Q: The target is a minor capsid protein from Thermoactinomycetaceae, possibly a single domain of it: MSYRFKPNRVGLSRFRNALFSGVIAGTEKMLSLSNENVPLDEGTLLRSGVASFSESKLSGCVSYNTPYARRLHEHPEYRFQQGRKGKWLEDTTKQKQNEIVKTVQQTIKGNV

The starting minibinder is: MFLADLSRLNGFTIDYEDDGDSDSVGLAQAAFELYKKVSKAKNSEEMEKIIEDKIKKSGKELKKAYEELWDILFEEE

The two are predicted to dock like this:
Amino acid sequence: MSYRFKPNRVGLSRFRNALFSGVIAGTEKMLSLSNENVPLDEGTLLRSGVASFSESKLSGCVSYNTPYARRLHEHPEYRFQQGRKGKWLEDTTKQKQNEIVKTVQQTIKGNV
Amino acid sequence: MFLADLSRLNGFTIDYEDDGDSDSVGLAQAAFELYKKVSKAKNSEEMEKIIEDKIKKSGKELKKAYEELWDILFEEE
């Protein structure tokens, strides 16, 4: 066995790319799970949900963009149809964390 | 249109515990932490020590993952 090694720059890039693939897959999973609880009337709020990414930060973000998205999210006392609720994104990140992390893990492993 | 401030909860920087079911639940967290440490290492000796330490301290499945990453991150001279 050789005791002398040097960094593989291609390898570090592959590792970073695998991490970002995990970010993408996990963020998409978070959006999908969040959409199960987002308030639904005509569907405008649901349809505004997007997953967006920053490769430089290795981060992903789920957002909902309507004039009232923040108000509905921050008022859990409001009532909605079919068991839907305020705090839907926040609760998803807390209650489905293991499922989201498993998706990230599986994607990273598959892309290294 | 405005982005809800929910982005601060950031699904991939979710705080999760390494100790509960650490080999299976912690692999994603371990991968990001390893990359962060390795990308900041000053030289190859420091990189080697970082990964060797992870291999020594990890359970069976996580150890195998770090060993596979070793083969990706390093090459013999």

All structures and binding outcomes here are computed, not measured, with each verdict resting on a predicted interface.

Q: Binder loop residue D19 has no steady target contact, and S24, in helix 1, grazes target Q105. True or false: D19A with S24K strengthens predicted binding.

A: False; predicted binding gets weaker. No reliable pose emerges, so contacts cannot explain why. The starting design remains the running best.

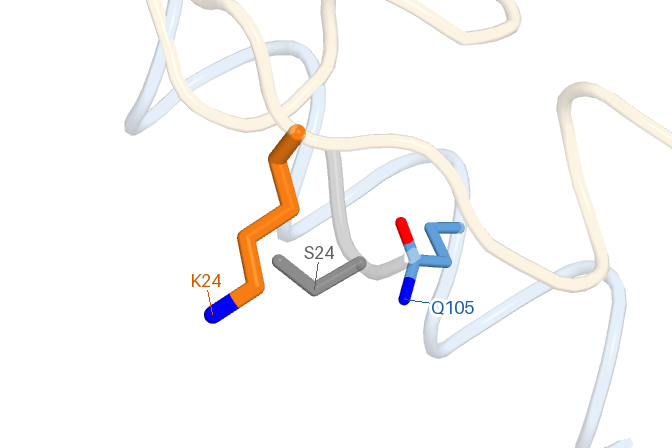
S24K overlaid on the earlier pose near target Q105, with the old side chain gray, the new one orange and target residues blue. Here and below, any dashes link polar atoms that lie close in one sampled model; some don't hold up in repeat predictions, and the text doesn't count them.

Q: L3, in the binder's first strand, rests on target S63, while loop residue Y16 makes no lasting contact. Determine whether predicted binding rises after L3I and Y16F.

A: No, it falls. The binder's placement becomes uncertain, and the two mutations' effects cannot be separated.

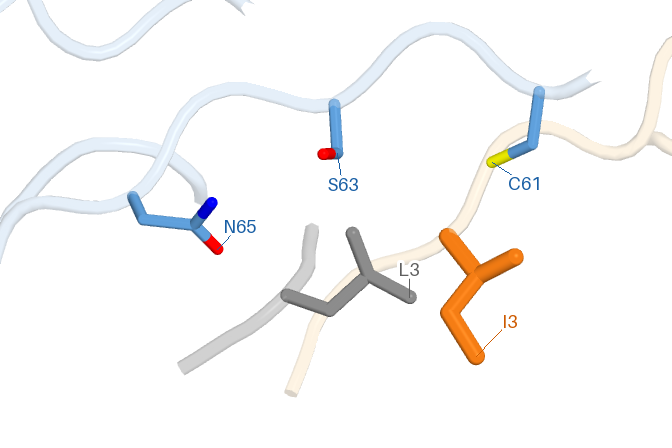
L3I overlaid on the earlier pose near target C61, S63 and N65.

Q: In the binder, A28 of helix 1 just reaches target V101, V104 and Q105, and S44 of helix 2 lies against target P7. Tell me what A28V and S44A do to predicted affinity.

A: They raise it greatly, and this design becomes the running best. V28 packs against all the residues alanine only brushed, while A44 stays on P7. Valine's extra methyl groups plausibly fill a hydrophobic gap, though neither mutation is tested alone.

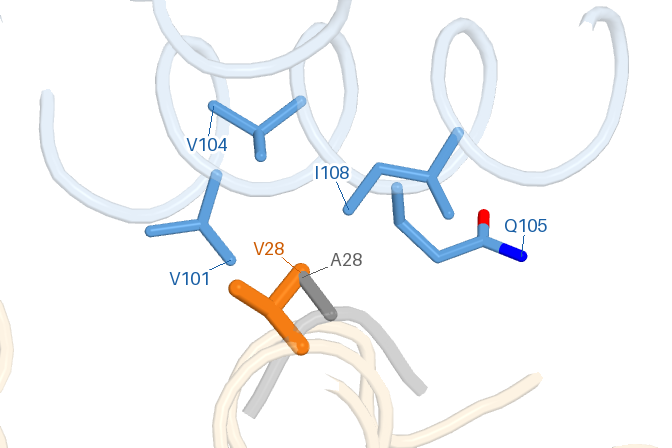
A28V with target V101, V104, Q105 and I108.

Q: Binder L3 now rests on target C61 and S63, and E68, in helix 3, grazes target K109. What are L3I and E68K likely to do to binding?

A: Likely diminish it sharply. I3 keeps the same partners, and K68 lies against target V112. Putting a positive charge near K109 may be unfavorable, but L3I could contribute too.

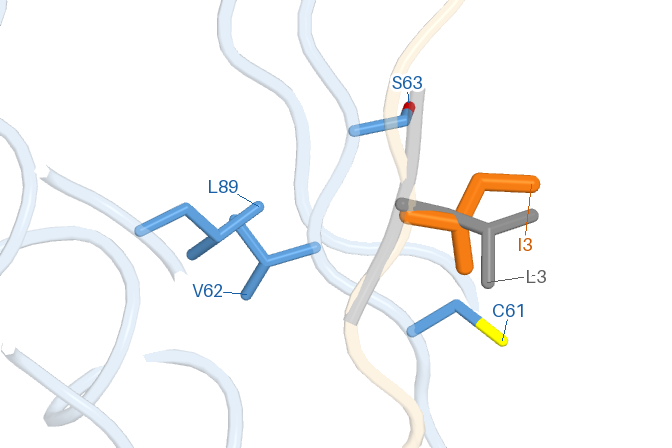
L3I with target C61, V62, S63 and L89.

Q: In binder helix 1, S24 now contacts target V101, and A31 brushes target F15 and L19. True or false: S24K with A31L strengthens predicted binding.

A: False; it is essentially unchanged, and the running best stands. L31 packs against target F15 and I108, but K24 has no steady partner and binder Y35 loses its hydrogen bond to target R16. Gains and losses may cancel.

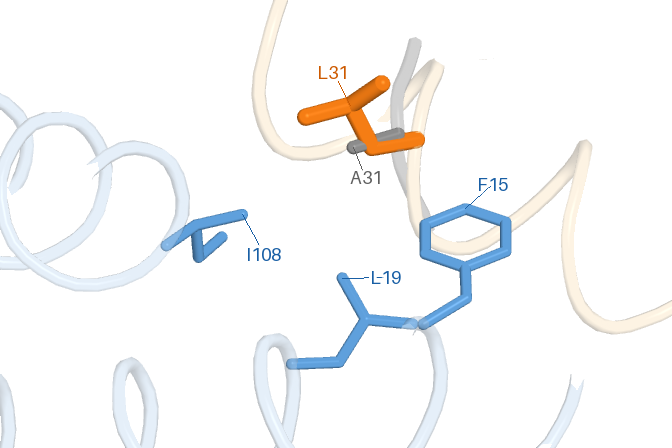
A31L with target F15, L19 and I108.

Q: Binder L3 contacts target C61 and S63. In helix 1, F32 sits on target L19, V23 and L58, and L34 on F15; E76, in strand 2, meets target Y3 and F5. Determine whether predicted binding rises after L3W, F32Y, L34V and E76N.

A: No, it falls steeply, with no dependable pose. Tyrosine's hydroxyl may suit that hydrophobic patch poorly, but any of the mutations could be responsible.

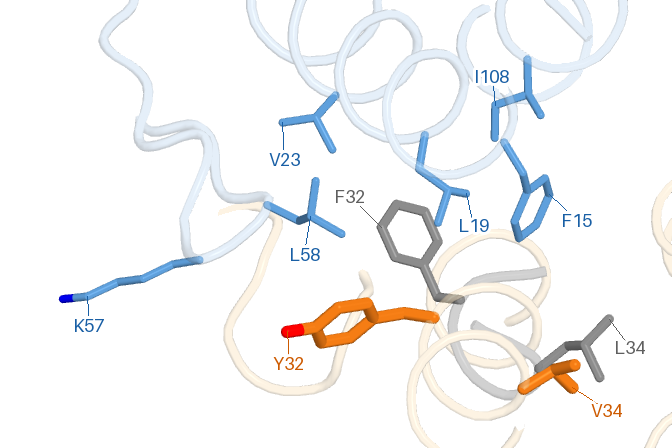
F32Y and L34V with target F15, L19, V23, L58 and I108.

Q: Binder L73, in helix 3, contacts target G11 and L12. Its backbone hydrogen-bonds to target N8, as terminal E77's does to target R4. Tell me what L73M and E77S, plus F32N and E76V at the sites just described, do to predicted affinity.

A: They lower it greatly, leaving the pose unresolved. Small, polar asparagine probably cannot replace phenylalanine's hydrophobic packing, though its share is unknown.

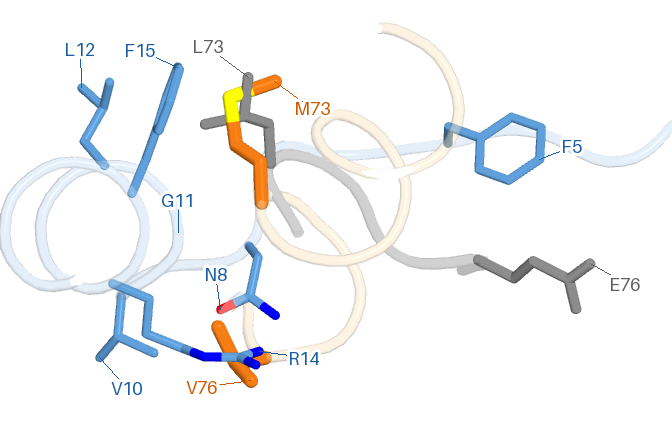
L73M and E76V overlaid on the earlier pose near target F5, N8, G11, L12 and F15.

Q: Binder D5, in strand 1, skims target S59, G60 and C61, and F74, in strand 2, covers target F5, K6 and P7. What are D5F and F74Y, together with F32Y and E76Y, likely to do to binding?

A: Likely diminish it severely. No trustworthy pose appears. Every design replacing F32 loses heavily, which suggests it matters, although each carries other mutations.

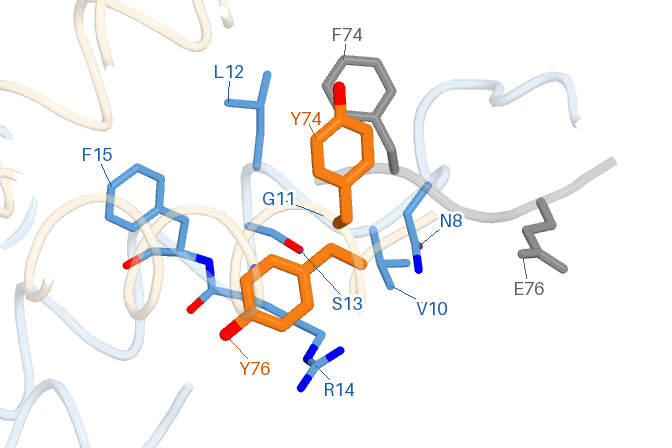
F74Y and E76Y overlaid on the earlier pose near target N8, G11, L12 and F15.

Q: Binder L27, in helix 1, leans on target Q105, and L69, in helix 3, on target F15. True or false: L27S with L69Y strengthens predicted binding.

A: False; predicted binding gets weaker. S27 hydrogen-bonds to Q105, and Y69 reaches target V112 as well as F15. However, the pose shifts, parting binder A44 from target P7 and binder F74 from target F5. The new contacts apparently fail to compensate.

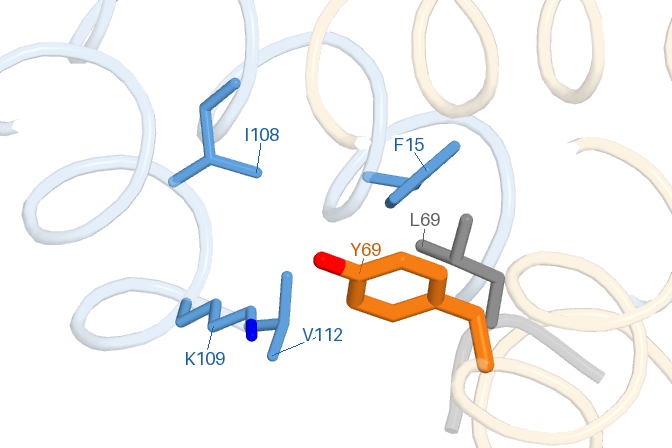
L69Y with target F15, I108, K109 and V112.

Q: In binder strand 1, F2 contacts target H73 and L89, and A4 also touches L89. In helix 3, I72 meets target G11 and V112, beside L73 on G11 and L12. Determine whether predicted binding rises after F2I, A4L, I72T and L73S.

A: No, it falls sharply, and the pose moves. I2 adds target Y64, R70 and W88, and L4 adds T93. But T72 loses G11, and S73 loses L12 and the backbone bond to target N8. Making this end of helix 3 smaller and more polar may outweigh the strand's extra packing.

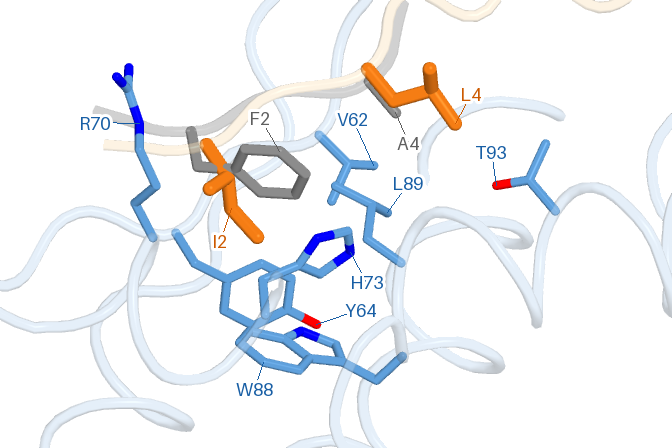
F2I and A4L with target V62, Y64, R70, H73, W88, L89 and T93.

Q: Binder F2 contacts target H73 and L89, with a backbone bond to Y64. In helix 1, S39 grazes target L12; Q29 and loop residue N43 have no steady partners. Tell me what F2I, Q29R, S39K and N43S do to predicted affinity.

A: They raise it, giving a new running best. I2 keeps those contacts and adds packing against target Y64, R70 and W88, while the other positions gain nothing. Branched isoleucine may fit this largely aromatic pocket better than a flat ring, though F2I is not isolated.

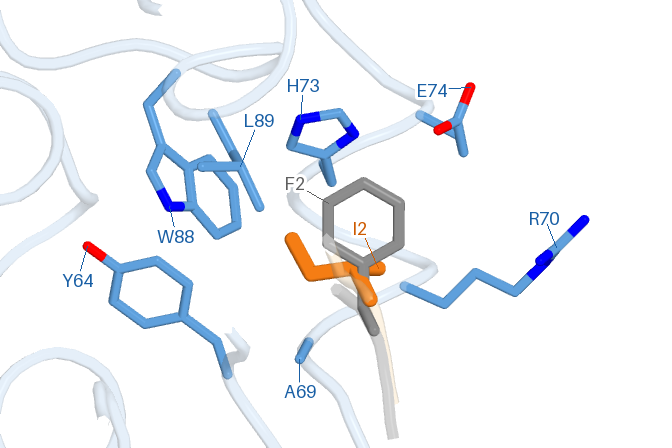
F2I with target Y64, R70, H73, W88 and L89.

Q: Binder loop residue R8 has no steady contact. E75, in strand 2, touches target K6 and N8 and shares a backbone hydrogen bond with K6. What are R8L and E75P likely to do to binding?

A: Likely diminish it greatly, and no convincing pose remains. Proline lacks a backbone NH and restricts the chain's shape, so it plausibly disrupts strand pairing. R8L may also contribute.

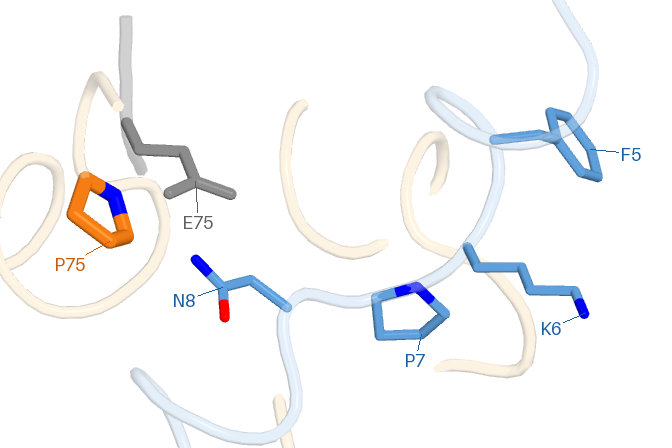
E75P with target F5, K6, P7 and N8.

Q: Binder L3 rests on target C61 and S63. Loop residue L6 nestles against target V23, G26 and M30, its backbone bonded to G60. True or false: L3I with L6F strengthens predicted binding.

A: False; predicted binding weakens. F6 additionally packs against target G60, I100 and V104, but I3 loses S63 and binder L9 loses I100. The ring may displace its neighbors, so broader contact need not mean a better fit.

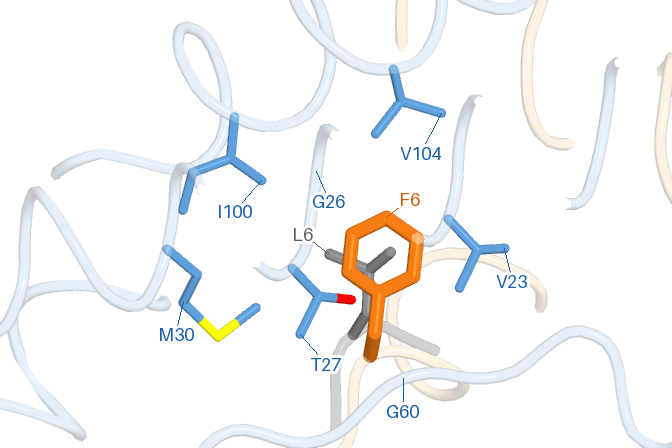
L6F with target V23, G26, M30, G60, I100 and V104.

Q: Binder loop residue L9 lies on target I100 and V101, and M47, in helix 2, brushes target P7. Determine whether predicted binding rises after L9Q and M47V.

A: No, it drops steeply. Neither new residue holds a steady contact, and binder L6 loses target V23. Polar glutamine is probably a poor partner for those hydrophobic residues, though M47V may matter too.

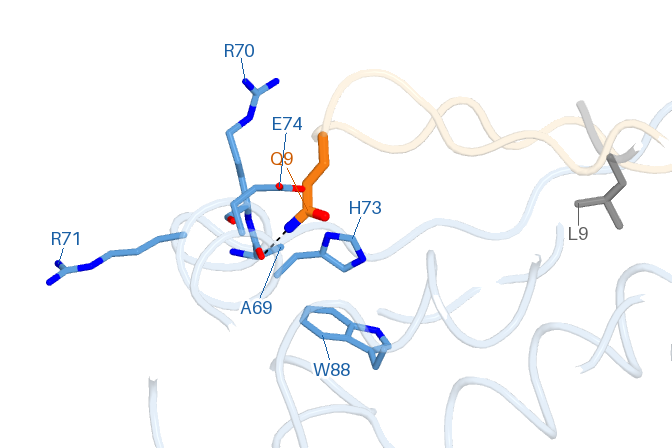
L9Q, with the old binder overlaid on the new pose, near target A69, R70, H73 and W88.

Q: Binder L6 sits against target V23, G26 and M30, and S24 now contacts target V101, K102 and Q105. Tell me what L6F and S24K do to predicted affinity.

A: They lower it greatly, with no credible pose. Both add bulk at occupied sites, but S24K also appeared in a neutral design, so it cannot simply be blamed.

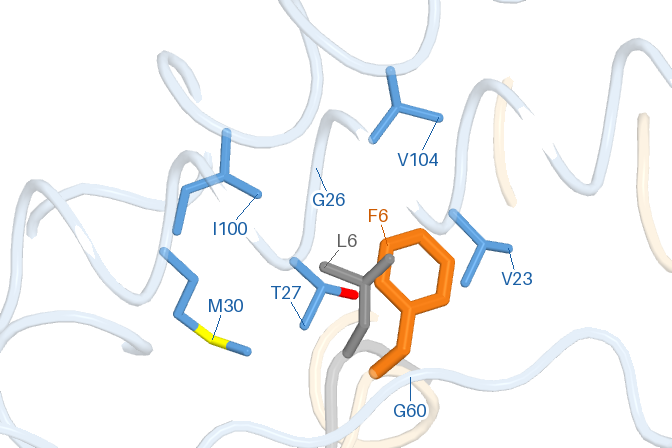
L6F with target V23, G26, M30, I100 and V104.

Q: In that same binder loop, L6 is engaged and R8 has no steady partner. What are L6F and R8L likely to do to binding?

A: Likely diminish it sharply. F6 reaches target V104 but gives up M30, and L8 finds no partner. Binder L9 again loses target I100, and binder E68 loses its salt bridge to target K109. Crowding by the ring would fit all the L6F designs.

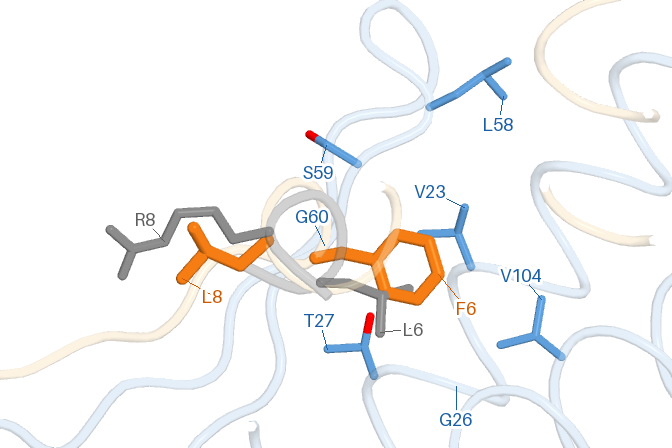
L6F and R8L with target V23, G26, L58, G60 and V104.

Q: The binder's M1 touches target S63 and N65, L9 covers I100 and V101, helix 2's E48 grazes F5, and E75 pairs with K6. True or false: M1H, L9E, E48K and E75P strengthen predicted binding.

A: False; predicted binding gets far weaker, and the pose is uncertain. A charge on a hydrophobic patch and a proline in a paired strand are both plausible causes.

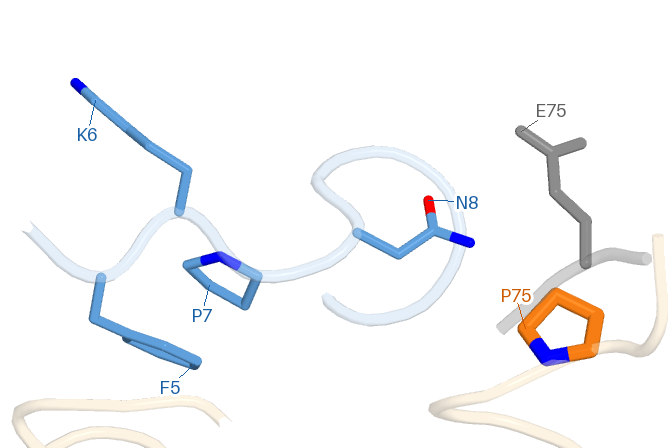
E75P with target F5, K6, P7 and N8.

Q: Binder I72 contacts target G11, R14 and V112, and E76 rests on target F5. Determine whether predicted binding rises after I72Y and E76Q.

A: No, it falls greatly. Y72 keeps only V112, Q76 disengages, and binder L73 loses its backbone bond to target N8. Tyrosine may fit poorly here, as threonine may have earlier, but neither is tested alone.

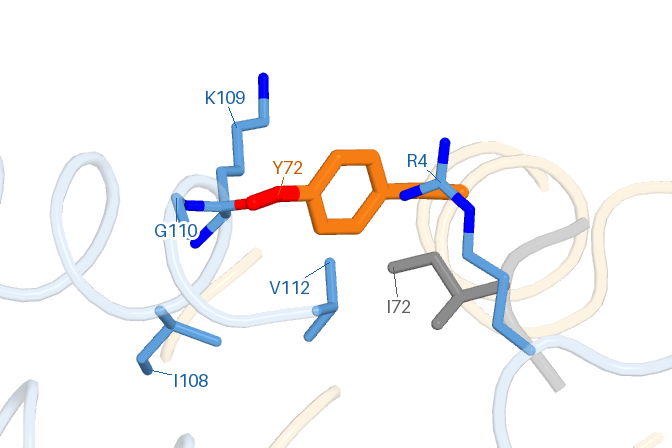
I72Y, with the old binder overlaid on the new pose, near target R4, I108, K109 and V112.

Q: Which design is best overall?

A: The one carrying A28V and S44A plus F2I, Q29R, S39K and N43S. Its modelled interface is confident, and its predicted binding is far better than the starting design's.

Its sequence is: MILADLSRLNGFTIDYEDDGDSDSVGLVRAAFELYKKVKKAKSAEEMEKIIEDKIKKSGKELKKAYEELWDILFEEE

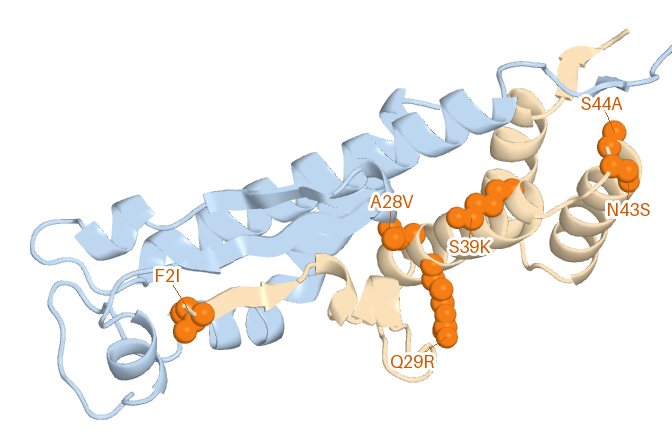
The final complex, target pale blue and binder pale orange, with side chains that differ from the start as orange spheres.

Q: What does this target want from a binder?

A: The predictions favor backbone pairing at both ends of the binder: I2, A4 and L6 with target Y64, V62 and G60, and L73, E75 and E77 with target N8, K6 and R4.

They also favor snug hydrophobic side chains. Branched I2 sits by target Y64 and W88, L6 by V23 and M30, and L9 and V28 around V101. Aromatic F32 and Y35 cover target L19 and L58, aliphatic I72 and L73 flank G11, and F74 covers F5 and P7. Acidic E68 complements target K109.

Since mutations always came in groups, the cautions are inferences: avoid proline at binder position 75, polar residues at 9, 32, 72 and 73, bulky rings at 6 and 72, and positive charge at 68. Extra local contacts seem worthwhile only when the rest of the interface stays seated.